A minibinder against a Campylobacterota thioredoxin-like domain

The surface covered by the binder ran from a group of exposed loops, across hydrophobic strand residues, to a helix bearing acidic side chains. It belonged to the spermatogenesis-associated protein 20-like TRX domain-containing protein from Campylobacterota.

Target sequence: MGTYLYDFDEEIVKQKSVKFEGFEKALQRAKKEDKIIMIEAMSRTCHFCRKMEREVMIDTEVIRAIERDFIPVSIDISTHALPLGLKAELTPSFIFIDKYGNVLGNIPGAWGKQDFLALLKEAKEAAKSKKAKK

Starting binder, 70 residues: QFRRFLVRRAERAAREEGTPADAALVRRLSDDEIFAYLQAFARRQPGETDGEELMREFFRDLLPVARRRQ

The two are predicted to dock like this:
């Protein structure tokens, strides 16, 4: 489980295996597990990305919230394209995609624990609203 | 929704640092206006950012626009 949260270090993210195959597998898992894909658009030289990783992404409450409802994917945008033609010009950026492939939102910035938990909560609410709209 | 996240964050910042009027102005903005701001911000300041810088620029750039609407 820590593999998705703190093993997003430079060596793991350098592997190309996380790109489009990672996204397609993440989408399959999101369907099976009824979860939301969370893409962190980052780069290895991004100071705020590393700060957030060390201070927020290691927090037990944050880890559990992500594990319960999300499939996390980390993409280094300095070397790799985002899926679905998505763009991010600021790092970190958090892009939420539901199990149907709909983009729920794209929020730039490194956020503290309280704000990040709130962001996760809003992504879950957005996914519910899409289902209810039929 | 991400609008609601932004509004709640603005309200907390207003209580701690700014005026309550800033949060009320954010509530009046449409989703299209918020999206346009985020795109404009990214074009002006490519690179990395934290949430406090984003909120500071959001209020600086959007407050005059929101005031002019009424």
């Amino acid at each position: 489980m820590g593999t998705y949260l703190y093993d997003f270090d430079e060596e793991i993210v350098k592997q190309k295996s996380v790109k489009f195959e990672g996204f397609e597998k993440a989408l399959q898992r999101a369907k099976k597990e009824d979860k939301i894909i969370m893409i962190e658009a980052m780069s290895r030289t991004c100071h705020f990305c590393r700060k957030m990783e060390r201070e927020v992404m290691i927090d037990t409450e944050v880890i559990r919230a992500i594990e319960r409802d999300f499939i996390p994917v980390s993409i280094d945008i300095s070397t790799h394209a985002l899926p679905l033609g998505l763009k991010a010009e600021l790092t970190p950026s958090f892009i939420f995609i539901d199990k149907y492939g709909n983009v729920l939102g794209n929020i730039p910035g490194a956020w503290g624990k309280q704000d990040f938990l709130a962001l996760l909560k809003e992504a879950k609410e957005a996914a519910k609203s899409k289902k209810a709209k039929k | 929704q991400f609008r609601r996240f932004l509004v709640r964050r603005a309200e907390r910042a207003a209580r701690e640092e700014g005026t309550p009027a800033d949060a009320a102005l954010v509530r009046r903005l449409s989703d299209d206006e918020i999206f346009a701001y985020l795109q404009a911000f990214a074009r002006r300041q490519p690179g990395e950012t934290d949430g406090e810088e984003l909120m500071r620029e959001f209020f600086r750039d959007l407050l005059p626009v929101a005031r002019r609407r009424q």

All structures here were predicted, and every outcome was judged from those models, without measurement.

At the start, the binder's first helix lay against the target's Ile107, Trp111 and Leu119 and formed salt bridges with Asp115 and Glu122. The loop between the binder's third and fourth helices made backbone hydrogen bonds to the target's loops. Each variant altered the current lead, initially the starting binder, and was compared with it.

1. Changing alanine 42 to glutamate, in the third helix, left the modelled interface essentially level. Alanine had touched the target's Leu90; glutamate also reached Ala88 and Glu89, hydrogen-bonding to the latter's backbone. The binder's Gln1 meanwhile lost its bond to the target's Glu122. The added reach brought no net benefit, and the change was not kept.

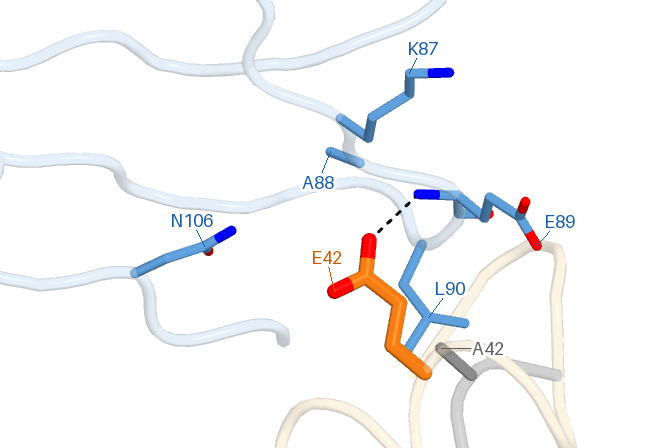
Alanine 42 to glutamate near Ala88, Glu89 and Leu90, with the old side chain gray, the new one orange and target residues blue. These views use one predicted model apiece and draw its polar contacts as dashes; the text follows the consensus of the predictions, so the two can differ.

2. With glutamine 1 to serine, the modelled interface improved greatly. The binder's first residue still used its backbone to hydrogen-bond to the target's Glu122, though no longer backbone to backbone. A few contacts disappeared, including the salt bridge from the binder's Arg8 to Glu122. A small polar residue may have suited the entrance to the first helix, but the contacts did not explain so large a gain. This variant became the current lead.

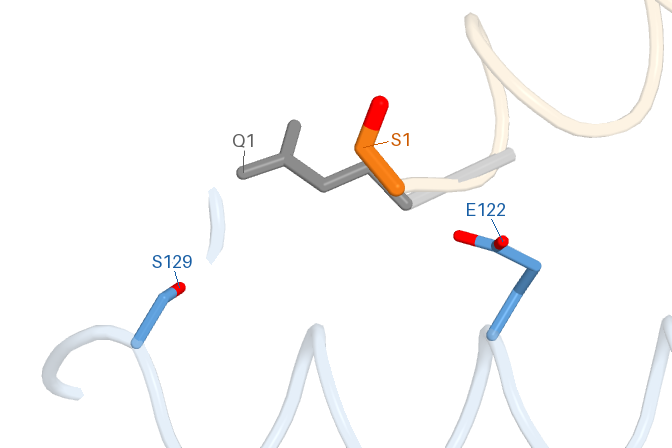
Glutamine 1 to serine, with the target's Glu122 and Ser129.

3. A variant combining glycine 51 to tyrosine and glutamate 52 to tyrosine underperformed badly in silico. At the start of the fourth helix, Tyr51 retained the backbone bond to the target's Ala110 and added contact with Trp111, while Tyr52 removed a negative charge near Asp115. However, the binder's Arg9 and Met55 lost Trp111, suggesting that the added bulk displaced existing partners.

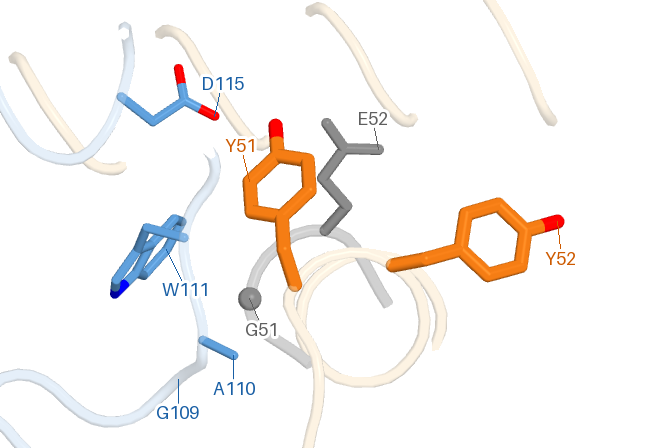
Glycine 51 to tyrosine and glutamate 52 to tyrosine, with the target's Ala110, Trp111 and Asp115.

4. Threonine 49 to isoleucine together with aspartate 50 to serine outperformed the current lead in silico. Both loop positions kept their partners: residue 49 lay against the target's Leu90 and bonded to the backbones of Thr91 and Ala110, and residue 50 touched Phe48. The binder's Glu52 no longer sat close to the target's like-charged Asp115. A greasier neighbour for Leu90 or reduced negative charge could have helped, and both changes were carried forward.

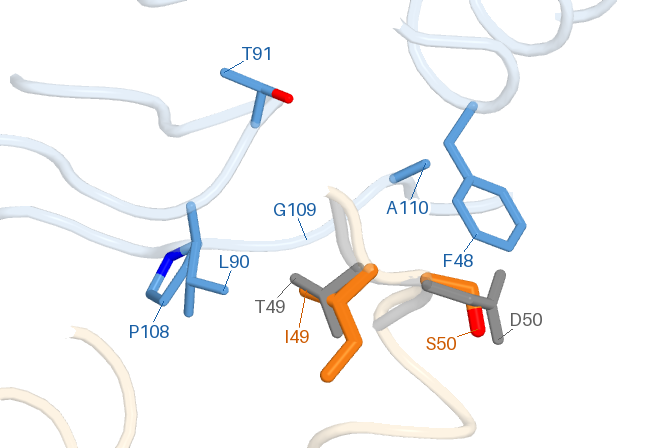
Threonine 49 to isoleucine and aspartate 50 to serine, with the target's Phe48, Leu90, Thr91 and Ala110.

5. After arginine 9 to methionine and glutamate 11 to alanine, both in the first helix, the modelled interface deteriorated. Methionine touched the target's Trp111 and Asp115 but could not reproduce arginine's salt bridge to the aspartate, and the binder's Ser1 lost its hydrogen bond. Position 11 had no lasting partner in either form, so the missing charge pair was the likelier cause.

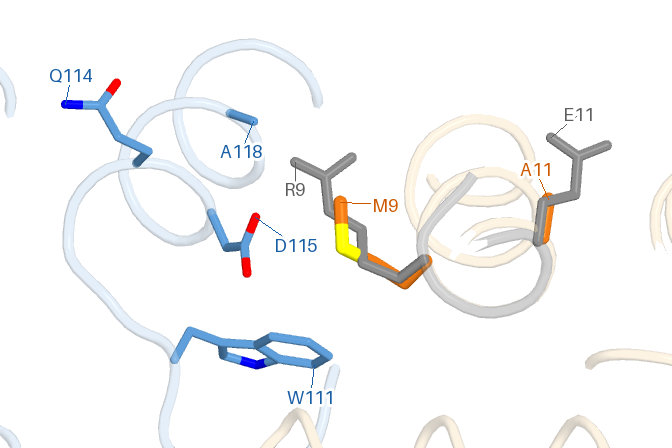
Arginine 9 to methionine and glutamate 11 to alanine, with the target's Trp111 and Asp115.

6. Pairing phenylalanine 2 to leucine with glutamate 48 to aspartate made the modelled interface deteriorate sharply. The binder's Phe2 had filled a largely hydrophobic patch between the target's strands and helix; leucine kept Phe96 and Ile107 but lost Leu119 and Ala126. In the binder's loop, Asp48 gave up side-chain contact with the target's His47. Both smaller residues covered less surface, and this variant alone could not apportion the loss.

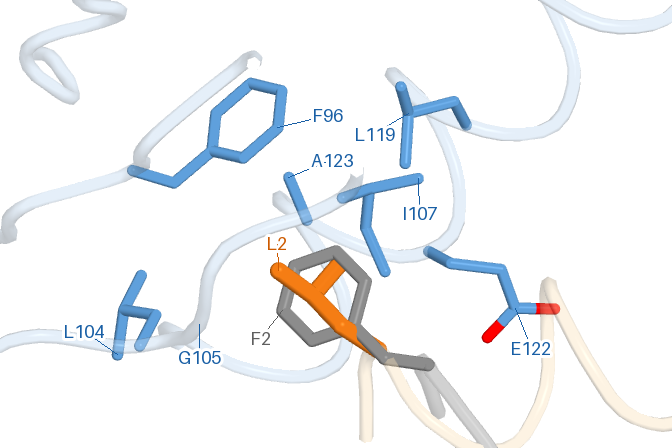
Phenylalanine 2 to leucine, with the target's Phe96, Ile107, Leu119 and Ala123.

7. The variant carrying alanine 42 to arginine and glycine 47 to serine underperformed by a wide margin in silico. Arginine, like alanine, touched only the target's Leu90. Ser47 still bonded to Thr91 but lost glycine's backbone bond to Glu89, and the binder's Pro46 also left Glu89. The loop may have needed glycine's conformational freedom, although an effect of arginine could not be excluded.

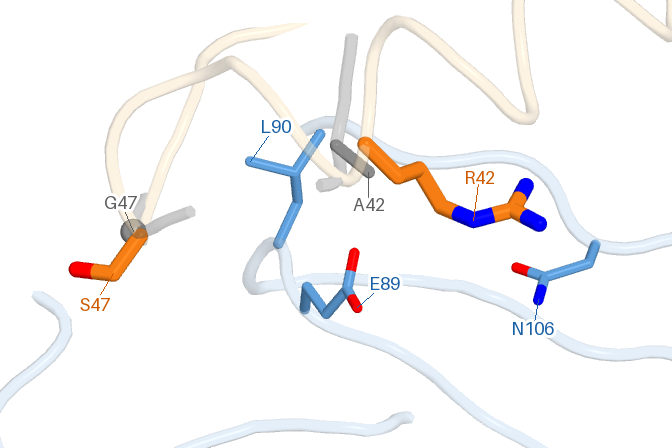
Alanine 42 to arginine and glycine 47 to serine, with the target's Glu89 and Leu90.

8. On its own, glutamate 48 to aspartate underperformed in silico. The hydrogen bonds to the backbone of the target's His47 and Phe48 survived, but the shorter side chain no longer rested against His47. With charge unchanged, length appeared to matter. The larger loss in variant 6 suggested that leucine at binder position 2 had carried a cost of its own.

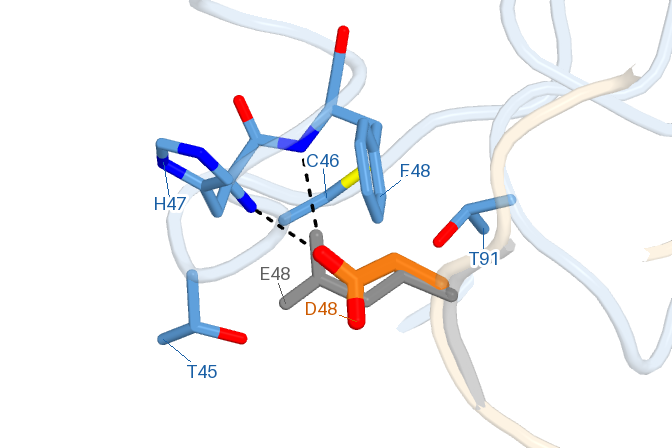
Glutamate 48 to aspartate, with the target's Cys46, His47 and Phe48.

9. The modelled interface deteriorated with proline 46 to glycine. Proline had rested against the target's Glu89, whereas glycine only grazed Glu89 and Leu90. The binder's Gln45 picked up Leu90, but its Ser1 lost Glu122 and its Arg9 lost Trp111. Removing the ring probably cost both contact surface and loop rigidity.

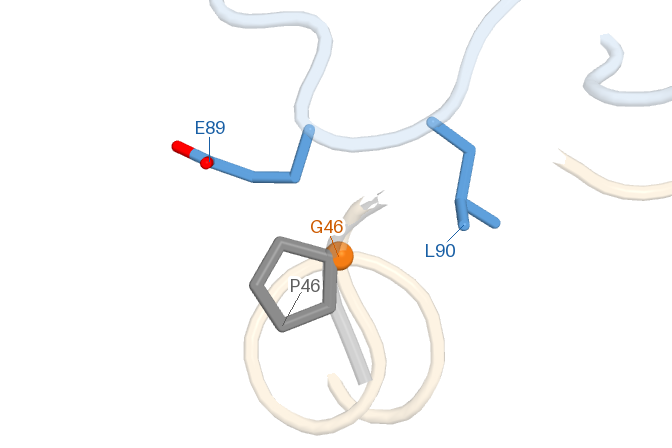
Proline 46 to glycine, with the target's Glu89 and Leu90.

10. Combined, glutamate 48 to aspartate and glutamate 52 to proline underperformed the current lead in silico. Asp48 again lost side-chain contact with the target's His47. Pro52, early in the fourth helix, reached the target's Trp111, while the binder's Phe41 left Leu90. The result resembled that of aspartate alone, so proline offered no evident rescue.

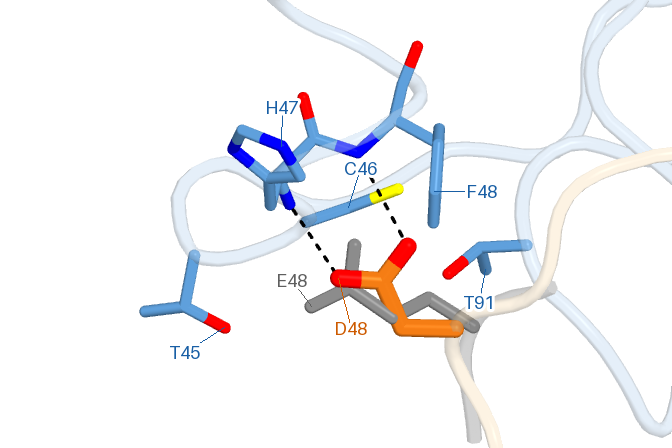
Glutamate 48 to aspartate, with the target's Cys46, His47, Phe48 and Thr91.

11. Phenylalanine 5 to asparagine, made with isoleucine 49 to valine, caused the modelled interface to deteriorate severely. The ring of Phe5 had lain among the target's Ile107, Trp111, Ala118 and Leu119; asparagine abandoned these and engaged only Glu122. The binder's Arg4 also lost its salt bridge to Glu122. Since valine preserved isoleucine's contacts, the vacated hydrophobic patch was the more plausible explanation.

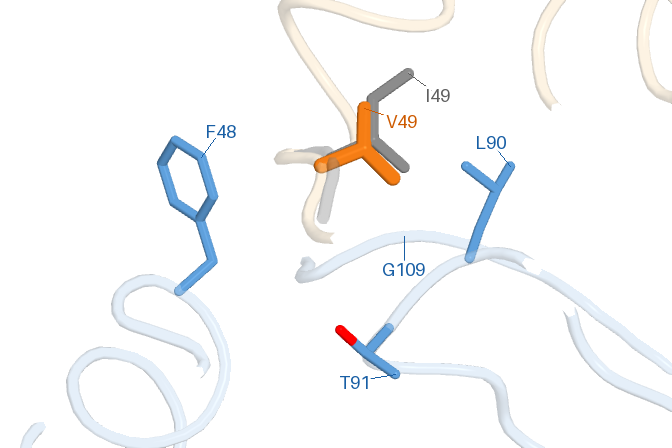
Isoleucine 49 to valine, with the target's Phe48, Leu90 and Thr91.

12. A variant with arginine 4 to glutamate and isoleucine 49 to proline underperformed heavily in silico. Charge reversal in the first helix removed the salt bridges to the target's Glu122 and Glu125. Proline, which lacks an amide hydrogen, lost the backbone bonds to Thr91 and Ala110 as well as contact with Leu90. Either disruption could have been costly.

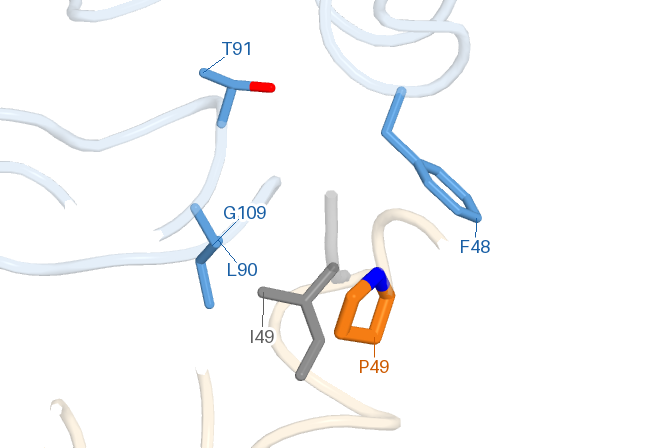
Isoleucine 49 to proline, with the target's Phe48, Leu90 and Thr91.

13. When arginine 4 to aspartate accompanied phenylalanine 5 to leucine, the modelled interface deteriorated markedly. Aspartate found no partner on the target's acidic helix. Leucine kept the target's Ala118 and Leu119 and touched Glu122, but missed Ile107 and Trp111. Hydrophobicity alone thus did not reproduce the ring's reach, although its effect could not be separated from that of the lost salt bridges.

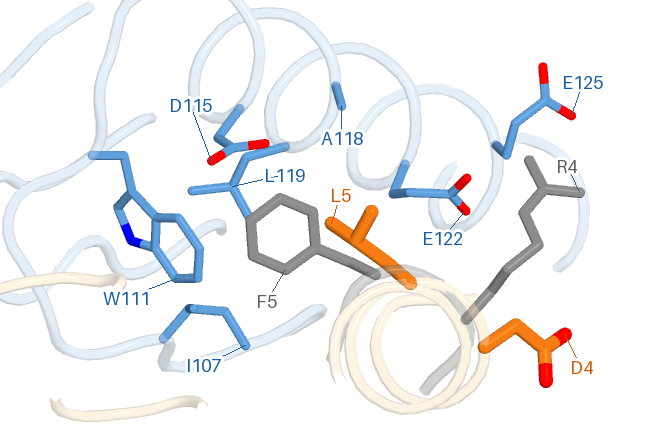
Phenylalanine 5 to leucine and arginine 4 to aspartate, with the target's Ile107, Trp111, Leu119, Glu122 and Glu125.

14. Glutamate 53 to leucine plus leucine 54 to tryptophan performed about as well as the current lead in silico. In the fourth helix, position 53 stayed off the target, while tryptophan kept leucine's contact with Pro108 and added Trp111. The binder's Arg9 lost Trp111 and its Phe5 lost Ile107, so gains and losses may have cancelled. Neither change was kept.

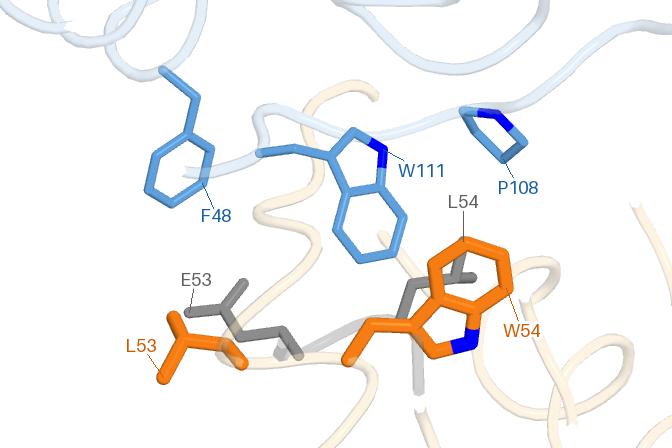
Leucine 54 to tryptophan and glutamate 53 to leucine, with the target's Phe48, Pro108 and Trp111.

15. With arginine 4 to phenylalanine and leucine 54 to lysine, the modelled interface deteriorated steeply. The uncharged ring merely brushed the target's Glu122 and could form no salt bridge. Lysine lost the contact with the target's Pro108. Each change appeared to mismatch its surroundings, putting a nonpolar group beside acids and a charge beside a nonpolar ring.

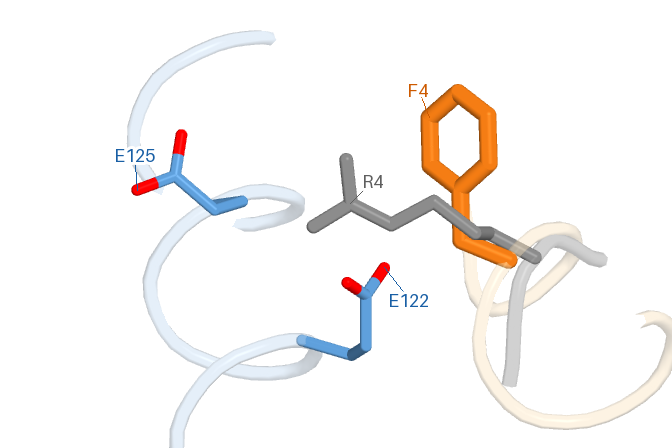
Arginine 4 to phenylalanine, with the target's Glu122 and Glu125.

16. Glutamate 48 to tyrosine alongside leucine 54 to lysine underperformed substantially in silico. Tyrosine touched the target's Cys46 and Phe48 but lost the hydrogen bonds that glutamate had made to the backbone of His47 and Phe48, which a carboxylate presumably suited better. Lysine again failed to engage Pro108, and the two effects could not be separated.

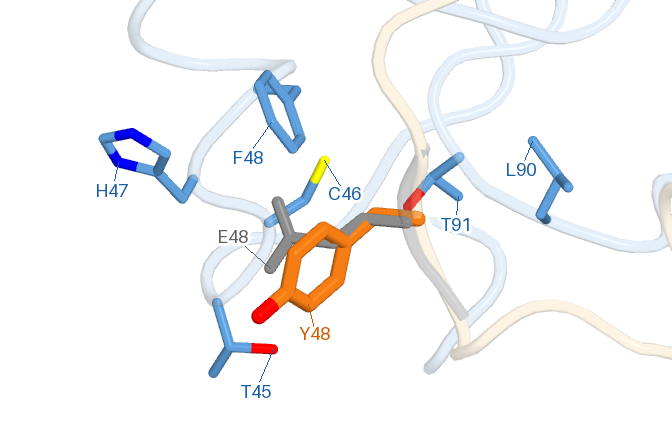
Glutamate 48 to tyrosine, with the target's Cys46, His47 and Phe48.

17. The modelled interface deteriorated after phenylalanine 41 to leucine and isoleucine 49 to aspartate. In the third helix, leucine fell short of the target's Leu90, which phenylalanine had touched. Asp49 retained its backbone bonds and its contact with Leu90, but placed a charge against that nonpolar side chain. Poorer hydrophobic cover of Leu90 was a plausible cause.

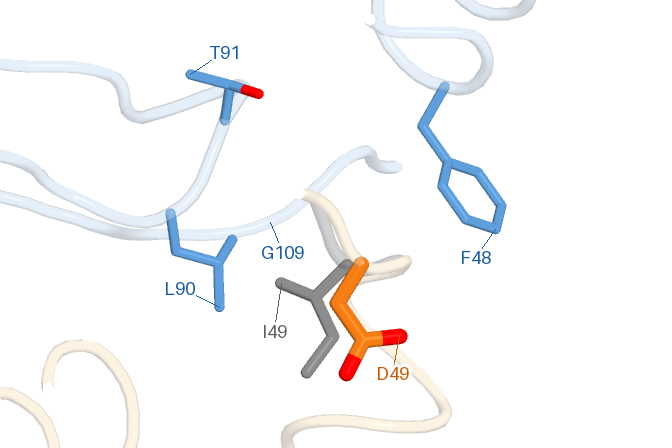
Isoleucine 49 to aspartate, with the target's Phe48, Leu90 and Thr91.

The best design overall was variant 4, carrying glutamine 1 to serine, threonine 49 to isoleucine and aspartate 50 to serine. It far outperformed the starting binder in silico, and its interface was predicted with confidence.

Final sequence: SFRRFLVRRAERAAREEGTPADAALVRRLSDDEIFAYLQAFARRQPGEISGEELMREFFRDLLPVARRRQ

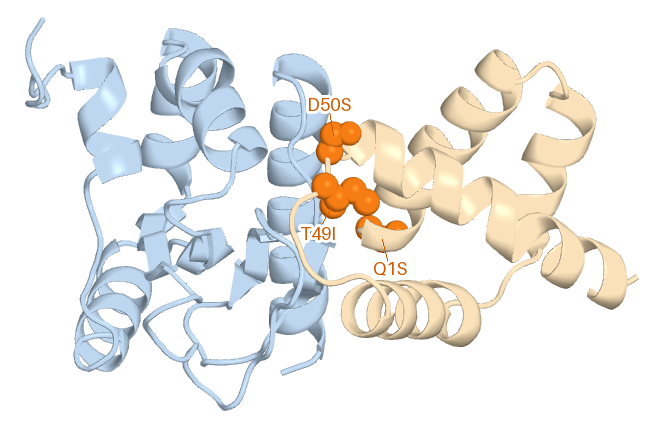
The final complex, with the target pale blue, the binder pale orange and side chains differing from the start as orange spheres.

Although many changes were tested only in pairs, the predictions favored a consistent pattern. In the binder's first helix, they favored serine at the entrance, phenylalanines at 2 and 5 over the target's Ile107 and Leu119, and arginines at 4 and 9 facing its Glu122, Glu125 and Asp115. In the binder's loop, they favored Pro46, Gly47, a full-length glutamate at 48 for the target's His47 and Phe48, and Ile49 with Ser50, preserving the backbone bonds to Thr91 and Ala110. Nonpolar side chains at binder positions 41 and 54 suited the target's Leu90 and Pro108. The predictions disfavored variants that shrank the phenylalanines, removed those arginines, crowded Gly51, put proline at 49, or set charges at 49 or 54 against hydrophobic surface.